# Mutating a minibinder against an extradiol dioxygenase

The surface this binder covers is built from loops and short helical stretches. Aromatic side chains lie along two sides of it, charged ones dot the rim, and a cluster of histidines meets the binder's C-terminus. It belongs to a Rhodospirillales protein containing an extradiol ring-cleavage dioxygenase class III subunit B domain.

Target sequence: MDFTTLFLSHGSPMMVLEDTPTRRFLIELGRTIPKPPAVIAVSAHWQTSQPVLGFAAWPDKINDIFGFPAELYQLDYAPPGAPMVAARAADRLGESCRRDPGAGIDHSIWSVMSLMWPEADVPVVPLSVQPQAGAAHHYFLGRRLAPLVAEGVLVIGSGAATHNLEDYFRRKVKADIEPEVAEFTQWLAETAERGDVAALLDYRARAPHAEHNHPTEEHLLPFFVALGAAAHGEARRLHQDVDSGVLAMDAFGFR

Starting binder, 64 residues in three helices: GYREEVRRRFLALAPKFSPAEQEALNRLLRIFEEFMDELEAAGEEPGGWSVEETLNYIFHVANL

This is the structural model for those sequences.
């Protein structure tokens, strides 16, 4: 398993506390892959008009959550930042990239990383998404980061394979997988695994039920950064699960 | 009533979040109110959740 970038569906912060197939997958993934010297973590929950990289040497855990058990607020997950890696990344991303010395890690980052590396010993650089700029913009952000990936930096896109919150809210707890979710995730996996980057970038037009599964794009945009940052664009779906029949928890590795 | 109390407490809590988070939260409040309209039309009840449980769920969904 020699993937150089990952797209991970982060789901609910409750994943840190509750035994689910995705929680078990993330724990095992962190145990089996070599610890990278640093992670660039692309967060669907950090949305900015231009790319922003976190430059904190010790980024704070942001409790950007509400209505969860006290254990999540009390979770002490404090990996170091990697400002030298952030500087190299910012140089690659160019003049439009902003440097934020105060950026912390939101739940899309700490929920995933705390499961993968509970020792908090993998340095992290958060990177924002630009919801208005679309898939191609994020793919090319990834292409610009590819030299750091070639040197061993791991890019993790943290988002969601599908993200229809209205359906999640209305269905609440249901066992059956919504057909629109199943069809979209099947298309995503097949298209990614055959290496069809052009079709992936055009997913709004080509994927079945694209707007239904992503009424806003921000949770899929980290996928395109991870895709672009891999040298060969080779992809494999590493995990499949669906929370409440509507929130697909798919994970992908790229190289 | 129940709907009015959920709305009132939501409006008190939502300003504590970023503008982008507030947009997501406001969309979820509209979805909740549409869901309540549908239950009323069908003669159904929301299943016995307290106002607090309902607010926690709305904000939980916003954190997905």
């Amino acid at each position: 398993m020699d993937f150089t970038t990952l797209f991970l569906s982060h789901g609910s912060p409750m994943m840190v506390l509750e035994d689910t197939p995705t929680r078990r997958f993330l724990i095992e993934l962190g145990r089996t892959i070599p610890k990278p010297p640093a992670v660039i973590a692309v967060s669907a929950h950090w949305q900015t008009s231009q790319p922003v990289l976190g430059f904190a040497a010790w980024p704070d855990k942001i409790n950007d959550i509400f209505g969860f058990p006290a254990e999540l607020y009390q979770l002490d997950y404090a990996p170091p930042g990697a400002p030298m890696v952030a500087a190299r990344a910012a140089d690659r991303l160019g003049e439009s990239c902003r440097r934020d010395p105060g950026a912390g890690i939101d739940h899309s980052i700490w929920s995933v990383m705390s499961l993968m590396w509970p020792e908090a010993d993998v340095p992290v650089v958060p990177l924002s998404v630009q919801p208005q700029a679309g898939a191609a913009h994020h793919y090319f952000l990834g292409r610009r980061l590819a030299p750091l990936v070639a040197e061993g930096v791991l890019v993790i896109g943290s988002g969601a394979a599908t993200h229809n919150l209205e359906d999640y809210f209305r269905r609440k707890v249901k066992a059956d997988i919504e057909p629109e979710v199943a069809e979209f995730t099947q298309w995503l996996a097949e298209t990614a695994e055959r290496g069809d980057v052009a079709a992936l970038l055009d997913y709004r037009a080509r994927a079945p039920h694209a707007e239904h599964n992503h009424p806003t794009e921000e949770h899929l945009l980290p996928f395109f950064v991870a895709l672009g940052a891999a040298a060969h664009g080779e992809a494999r779906r590493l995990h499949q699960d669906v929370d409440s029949g509507v929130l697909a928890m798919d994970a992908f590795g790229f190289r | 009533g129940y709907r009015e109390e959920v709305r009132r407490r939501f409006l008190a809590l939502a300003p504590k979040f970023s503008p982008a988070e507030q947009e997501a939260l406001n969309r979820l409040l509209r979805i909740f109110e549409e869901f309540m309209d549908e239950l009323e039309a069908a003669g159904e009840e929301p299943g016995g959740w307290s106002v607090e449980e309902t607010l926690n769920y709305i904000f939980h969904v916003a954190n997905l």

The binder's second and third helices meet the target between Leu165 and Arg170, and the third also lies against the target loop from Asp64 to Phe68. All structures and mutation effects here are computed predictions, not measurements. Each variant adds one mutation to the current lead, the best design so far, and is compared with it.

## F32R

With F32R, predicted binding weakens. The binder's Phe32, in helix 2, rests against target Phe169. The arginine variant cannot be placed reliably on the target, so its contacts are unknown, though a charge plausibly makes a poor substitute for a ring here. The starting design remains the lead.

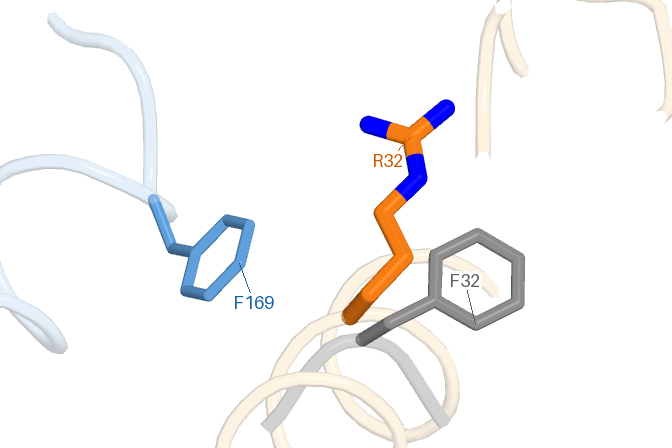
F32R beside target Phe169, with the old side chain in gray, the new in orange and the target in blue. Only one of the repeated predictions is pictured each time, with dashes for its possible hydrogen bonds; the description keeps to bonds found in a majority of the models.

## N63A

In silico, N63A should raise affinity substantially. At the end of binder helix 3, Asn63 touches target Pro13, Ile65 and Phe68 and hydrogen-bonds to the backbone of Asp64 and Phe66. Alanine gives up those bonds but stays against Pro13 and Phe68, and its backbone now bonds to target His45 as well as His107.

Contacts shift elsewhere too: binder Phe17 gains target Asp64 and Ile65, while the losses include a backbone bond from binder Leu64 to target His10. A small side chain may let the helix end seat better. N63A is carried forward.

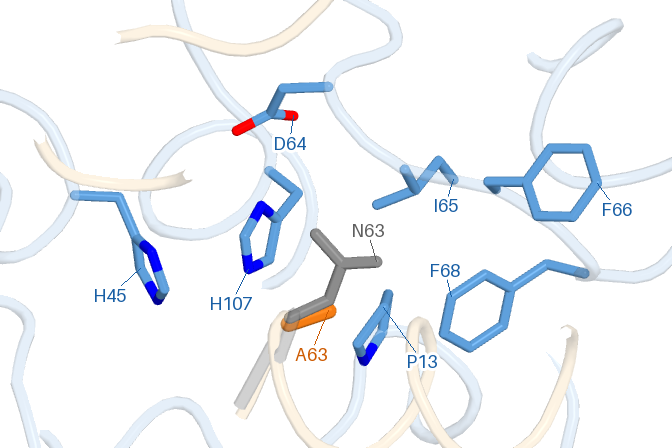
N63A among target Pro13, His45, Asp64, Ile65, Phe66, Phe68 and His107.

## E23R

After E23R, modelled affinity holds. Glu23, in binder helix 2, has no consistent partner, and arginine only grazes target Gln47. A few contacts appear elsewhere, but this position seems too peripheral for a charge reversal to matter. The lead keeps glutamate.

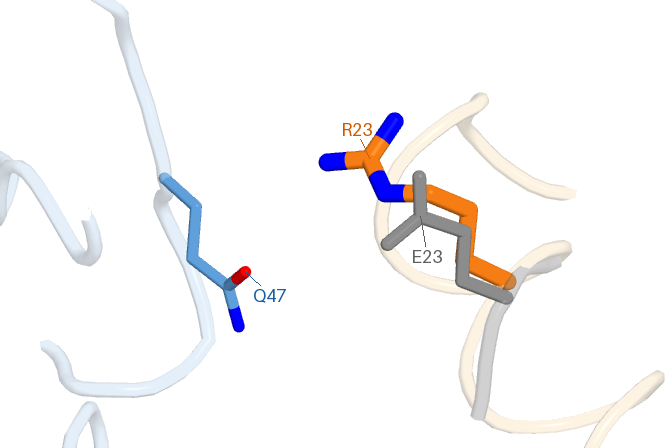
E23R near target Gln47.

## F32D

F32D leaves predicted affinity far below that of the current lead. Aspartate still touches target Phe169, but binder Ala63 loses its backbone bond to target His45. Holding a carboxylate against a nonpolar ring probably strips away water without offering anything in return. Phe32 stays.

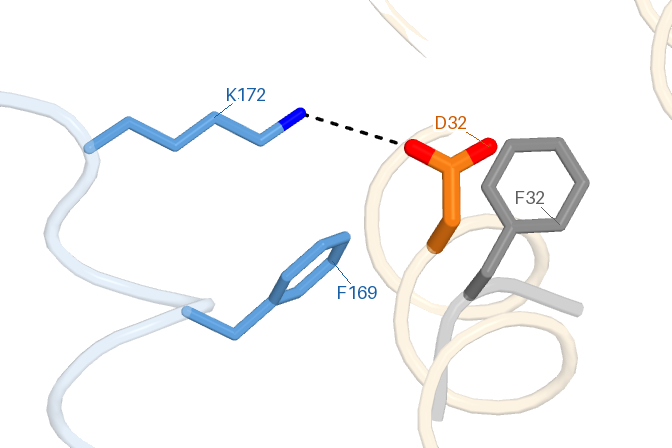
F32D with target Phe169 and Lys172.

## F35E

F35E is worth a look, because it is predicted to improve binding. Phe35, in binder helix 2, only brushes target Arg170, whereas glutamate lies against Phe169 and forms a salt bridge with Lys172. Binder Trp49 and Tyr57 also gain contact with that lysine, and binder Leu28 with target Leu165. An underused ring has apparently given way to a useful charge pair. F35E joins N63A in the lead.

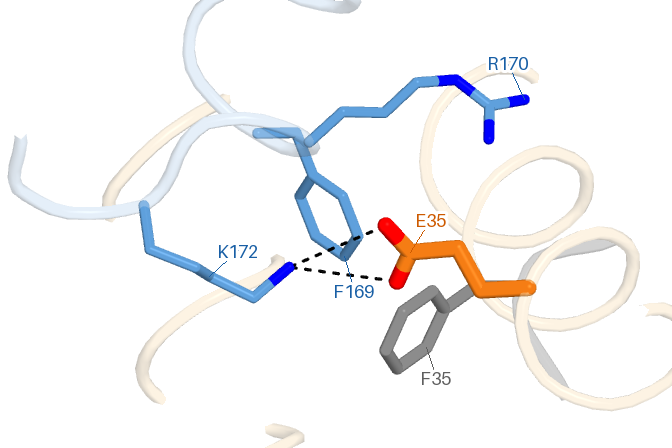
F35E with target Phe169, Arg170 and Lys172.

## N56D

With N56D, computed binding holds steady. Asn56, in binder helix 3, sits against target Gly67, and the similarly shaped aspartate does the same. Glycine offers no side chain for the new charge to pair with, which may explain the indifference. The lead is unchanged.

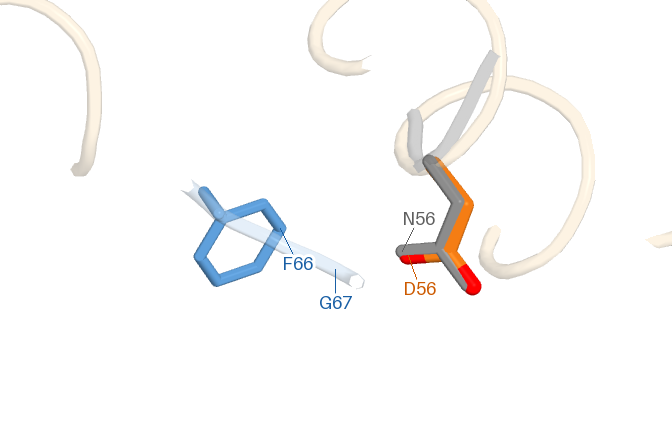
N56D beside target Phe66 and Gly67.

## V61F

In silico, V61F should lower affinity sharply. Val61, in binder helix 3, nestles among target Leu165, Tyr168 and Phe169. Phenylalanine keeps the aromatic partners but loses Leu165. Binder Leu28 also moves from Leu165 to target Glu166, which gains a salt bridge with binder Arg27. The ring is probably too bulky for this niche and displaces the neighboring helix. Val61 stays.

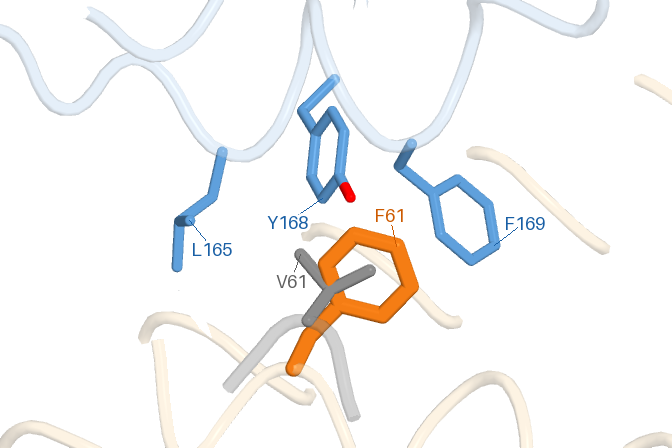
V61F among target Leu165, Tyr168 and Phe169.

## Y57R

Y57R retains the current lead's predicted affinity. Tyr57, in binder helix 3, hydrogen-bonds to the backbone of target Tyr168 and Phe169 and leans on Phe169 and Lys172. Arginine preserves only the interactions with Phe169, and binder Trp49 also parts from Lys172. A long side chain that donates a hydrogen bond may be sufficient here. The lead keeps tyrosine.

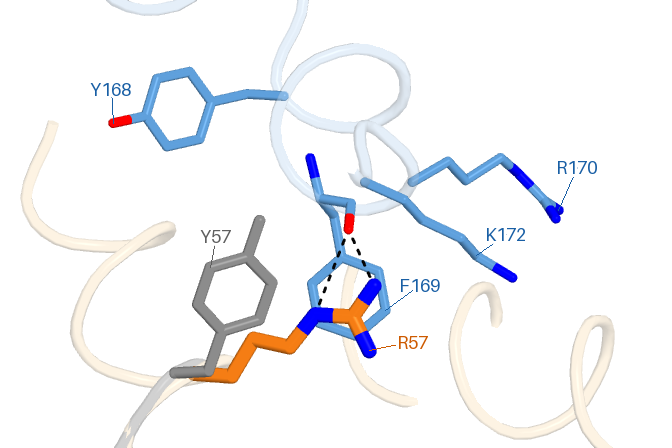
Y57R with target Tyr168, Phe169, Arg170 and Lys172.

## N56I

With N56I, expected affinity stays level. Isoleucine lies against target Gly67 just as asparagine does. Since neutral polar, acidic and hydrophobic residues fare alike, this contact seems to ask little of side-chain chemistry. Asn56 remains.

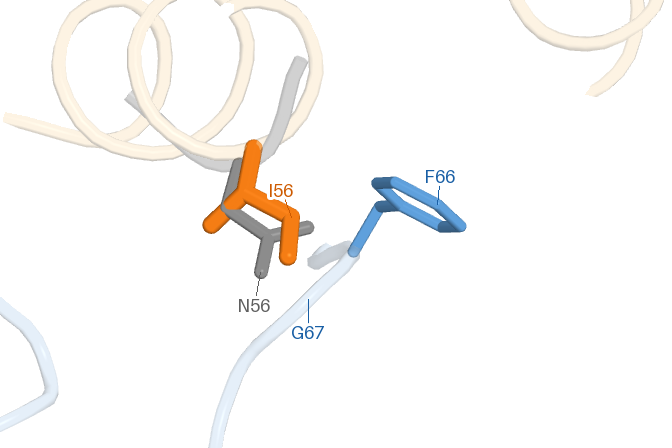
N56I beside target Phe66 and Gly67.

## F32Y

F32Y merits attention because it leaves predicted binding where it was. Tyrosine maintains the contact with target Phe169. Set beside the losses with arginine and aspartate, this suggests that the position favors an uncharged aromatic ring and has room for a hydroxyl. The lead keeps phenylalanine.

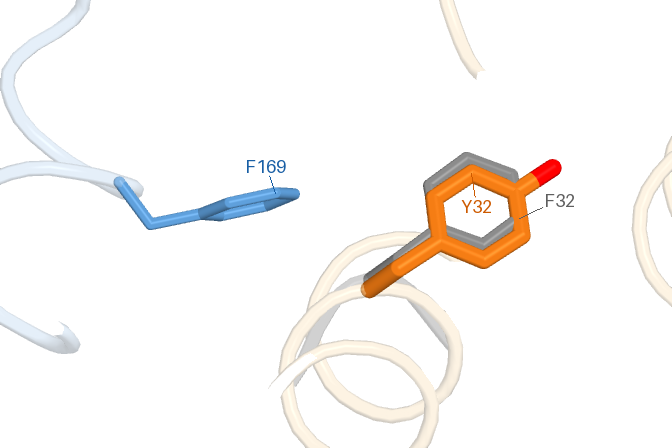
F32Y against target Phe169.

## R27T

With R27T, modelled binding is essentially unchanged. Arg27, in binder helix 2, only skims target Thr216, and the shorter threonine finds no lasting partner. There is apparently little to lose by removing the arginine. The mutation is not kept.

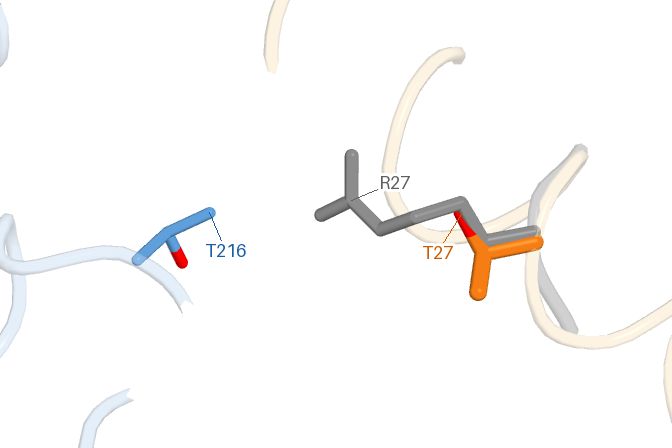
R27T near target Thr216.

## R27F

In silico, R27F should raise affinity. In place of arginine's faint touch on target Thr216, phenylalanine settles against target Glu166, perhaps along the nonpolar stem of that side chain. Binder Leu55 also gains contact with target Phe66. Because threonine removes the same charge to no effect, the benefit probably comes from the ring. R27F joins N63A and F35E.

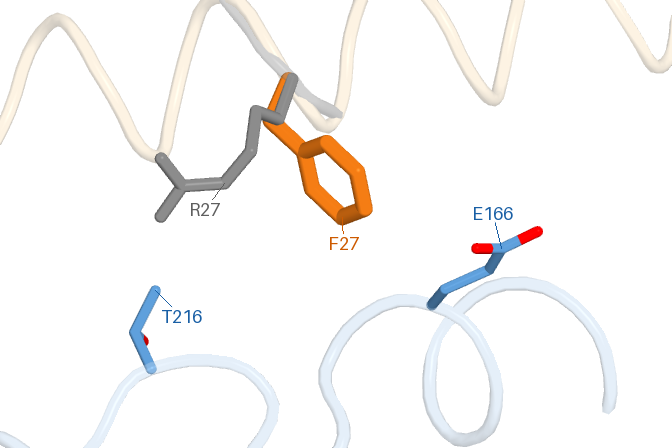
R27F with target Glu166 and Thr216.

## N56A

Following N56A, computed affinity holds. Asparagine's contact with target Gly67 fades to a light brush of alanine against Phe66 and Gly67, while binder Phe17 picks up target Asp64. Even trimming this side chain has no clear cost, further evidence that it contributes little. The lead stays as it is.

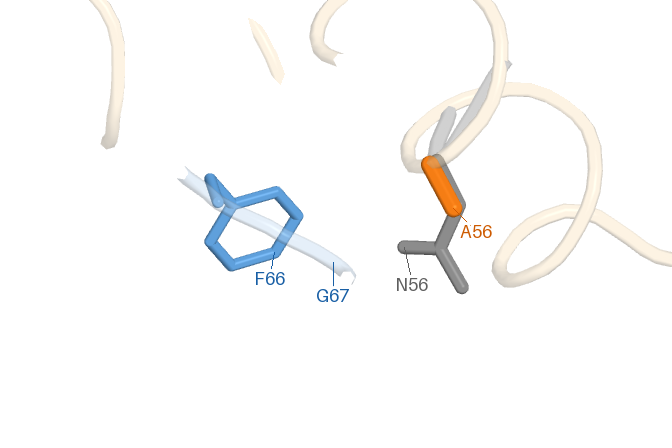
N56A beside target Phe66 and Gly67.

## W49Q

W49Q leaves predicted affinity on a par with the current lead. Trp49, in the binder loop before helix 3, rests on target Lys172, while glutamine makes no persistent contact. The tryptophan seems dispensable, possibly because binder Glu35 and Tyr57 still engage the lysine. The mutation is not carried forward.

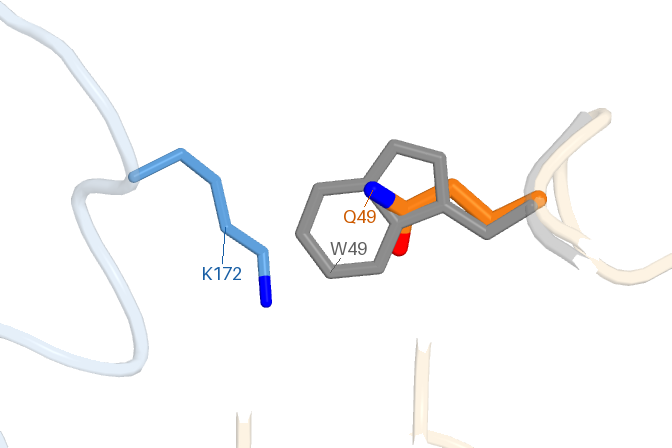
W49Q near target Lys172.

## A63K

A63K deserves a look, because it is predicted to impair binding severely. Lysine still touches target Pro13, presses on Asp64 and His107, and bonds to the Asp64 backbone. However, it loses alanine's contact with target Phe68 and its backbone bond to His45. Binder Phe17 and Leu55 also let go of target Ile65 and Phe66, respectively. Like asparagine, lysine may be too large for the helix end to seat well. Ala63 stays.

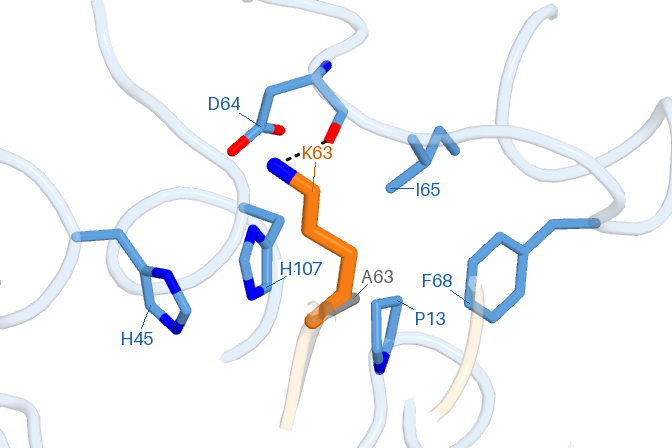
A63K among target Pro13, His45, Asp64, Ile65, Phe68 and His107.

## E38D

With E38D, predicted binding holds steady. Glu38, in binder helix 2, forms a salt bridge with target Arg170 that the shorter aspartate does not sustain. Salt bridges exposed to water often contribute little, and binder Glu34 also pairs with this arginine, which may cushion the loss. Glu38 remains.

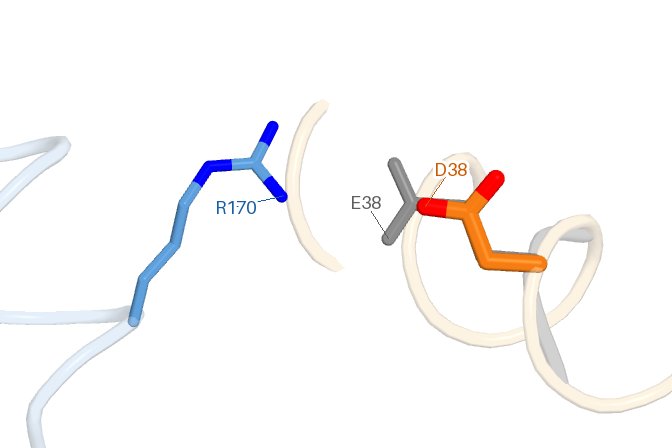
E38D near target Arg170.

## The final design

The best design of the series carries R27F, F35E and N63A. Its interface is modelled with confidence, and it is predicted to bind far better than the starting binder.

Final sequence: GYREEVRRRFLALAPKFSPAEQEALNFLLRIFEEEMDELEAAGEEPGGWSVEETLNYIFHVAAL

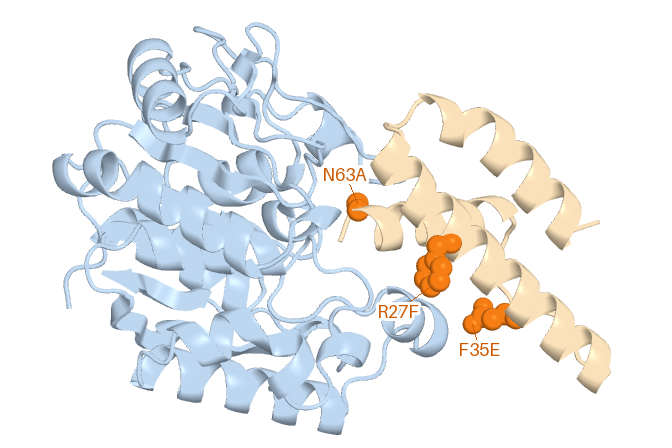
The whole final complex, with the target in pale blue, the binder in pale orange and the side chains that differ from the start as orange spheres.

## What this target wants from a binder

The predictions favor a closely fitted hydrophobic core around target Leu165, Tyr168 and Phe169. On the binder, that means phenylalanine or tyrosine at position 32 and a compact valine at 61. Binder Leu28, Ile31, Ile58 and Leu64 complete this patch, though no variant tests them. At binder position 63, alanine is preferred, lying against target Pro13 and Phe68 while its backbone bonds to His45 and His107.

Around that core, the predictions favor glutamate at binder position 35, paired with target Lys172, and phenylalanine at 27, against target Glu166. Binder positions 23, 38, 49, 56 and 57 tolerate the substitutions tried. The changes to avoid, judging by predicted binding, are a charge at 32, a bulky ring at 61 and a larger polar side chain at 63, even one that offers a hydrogen bond of its own.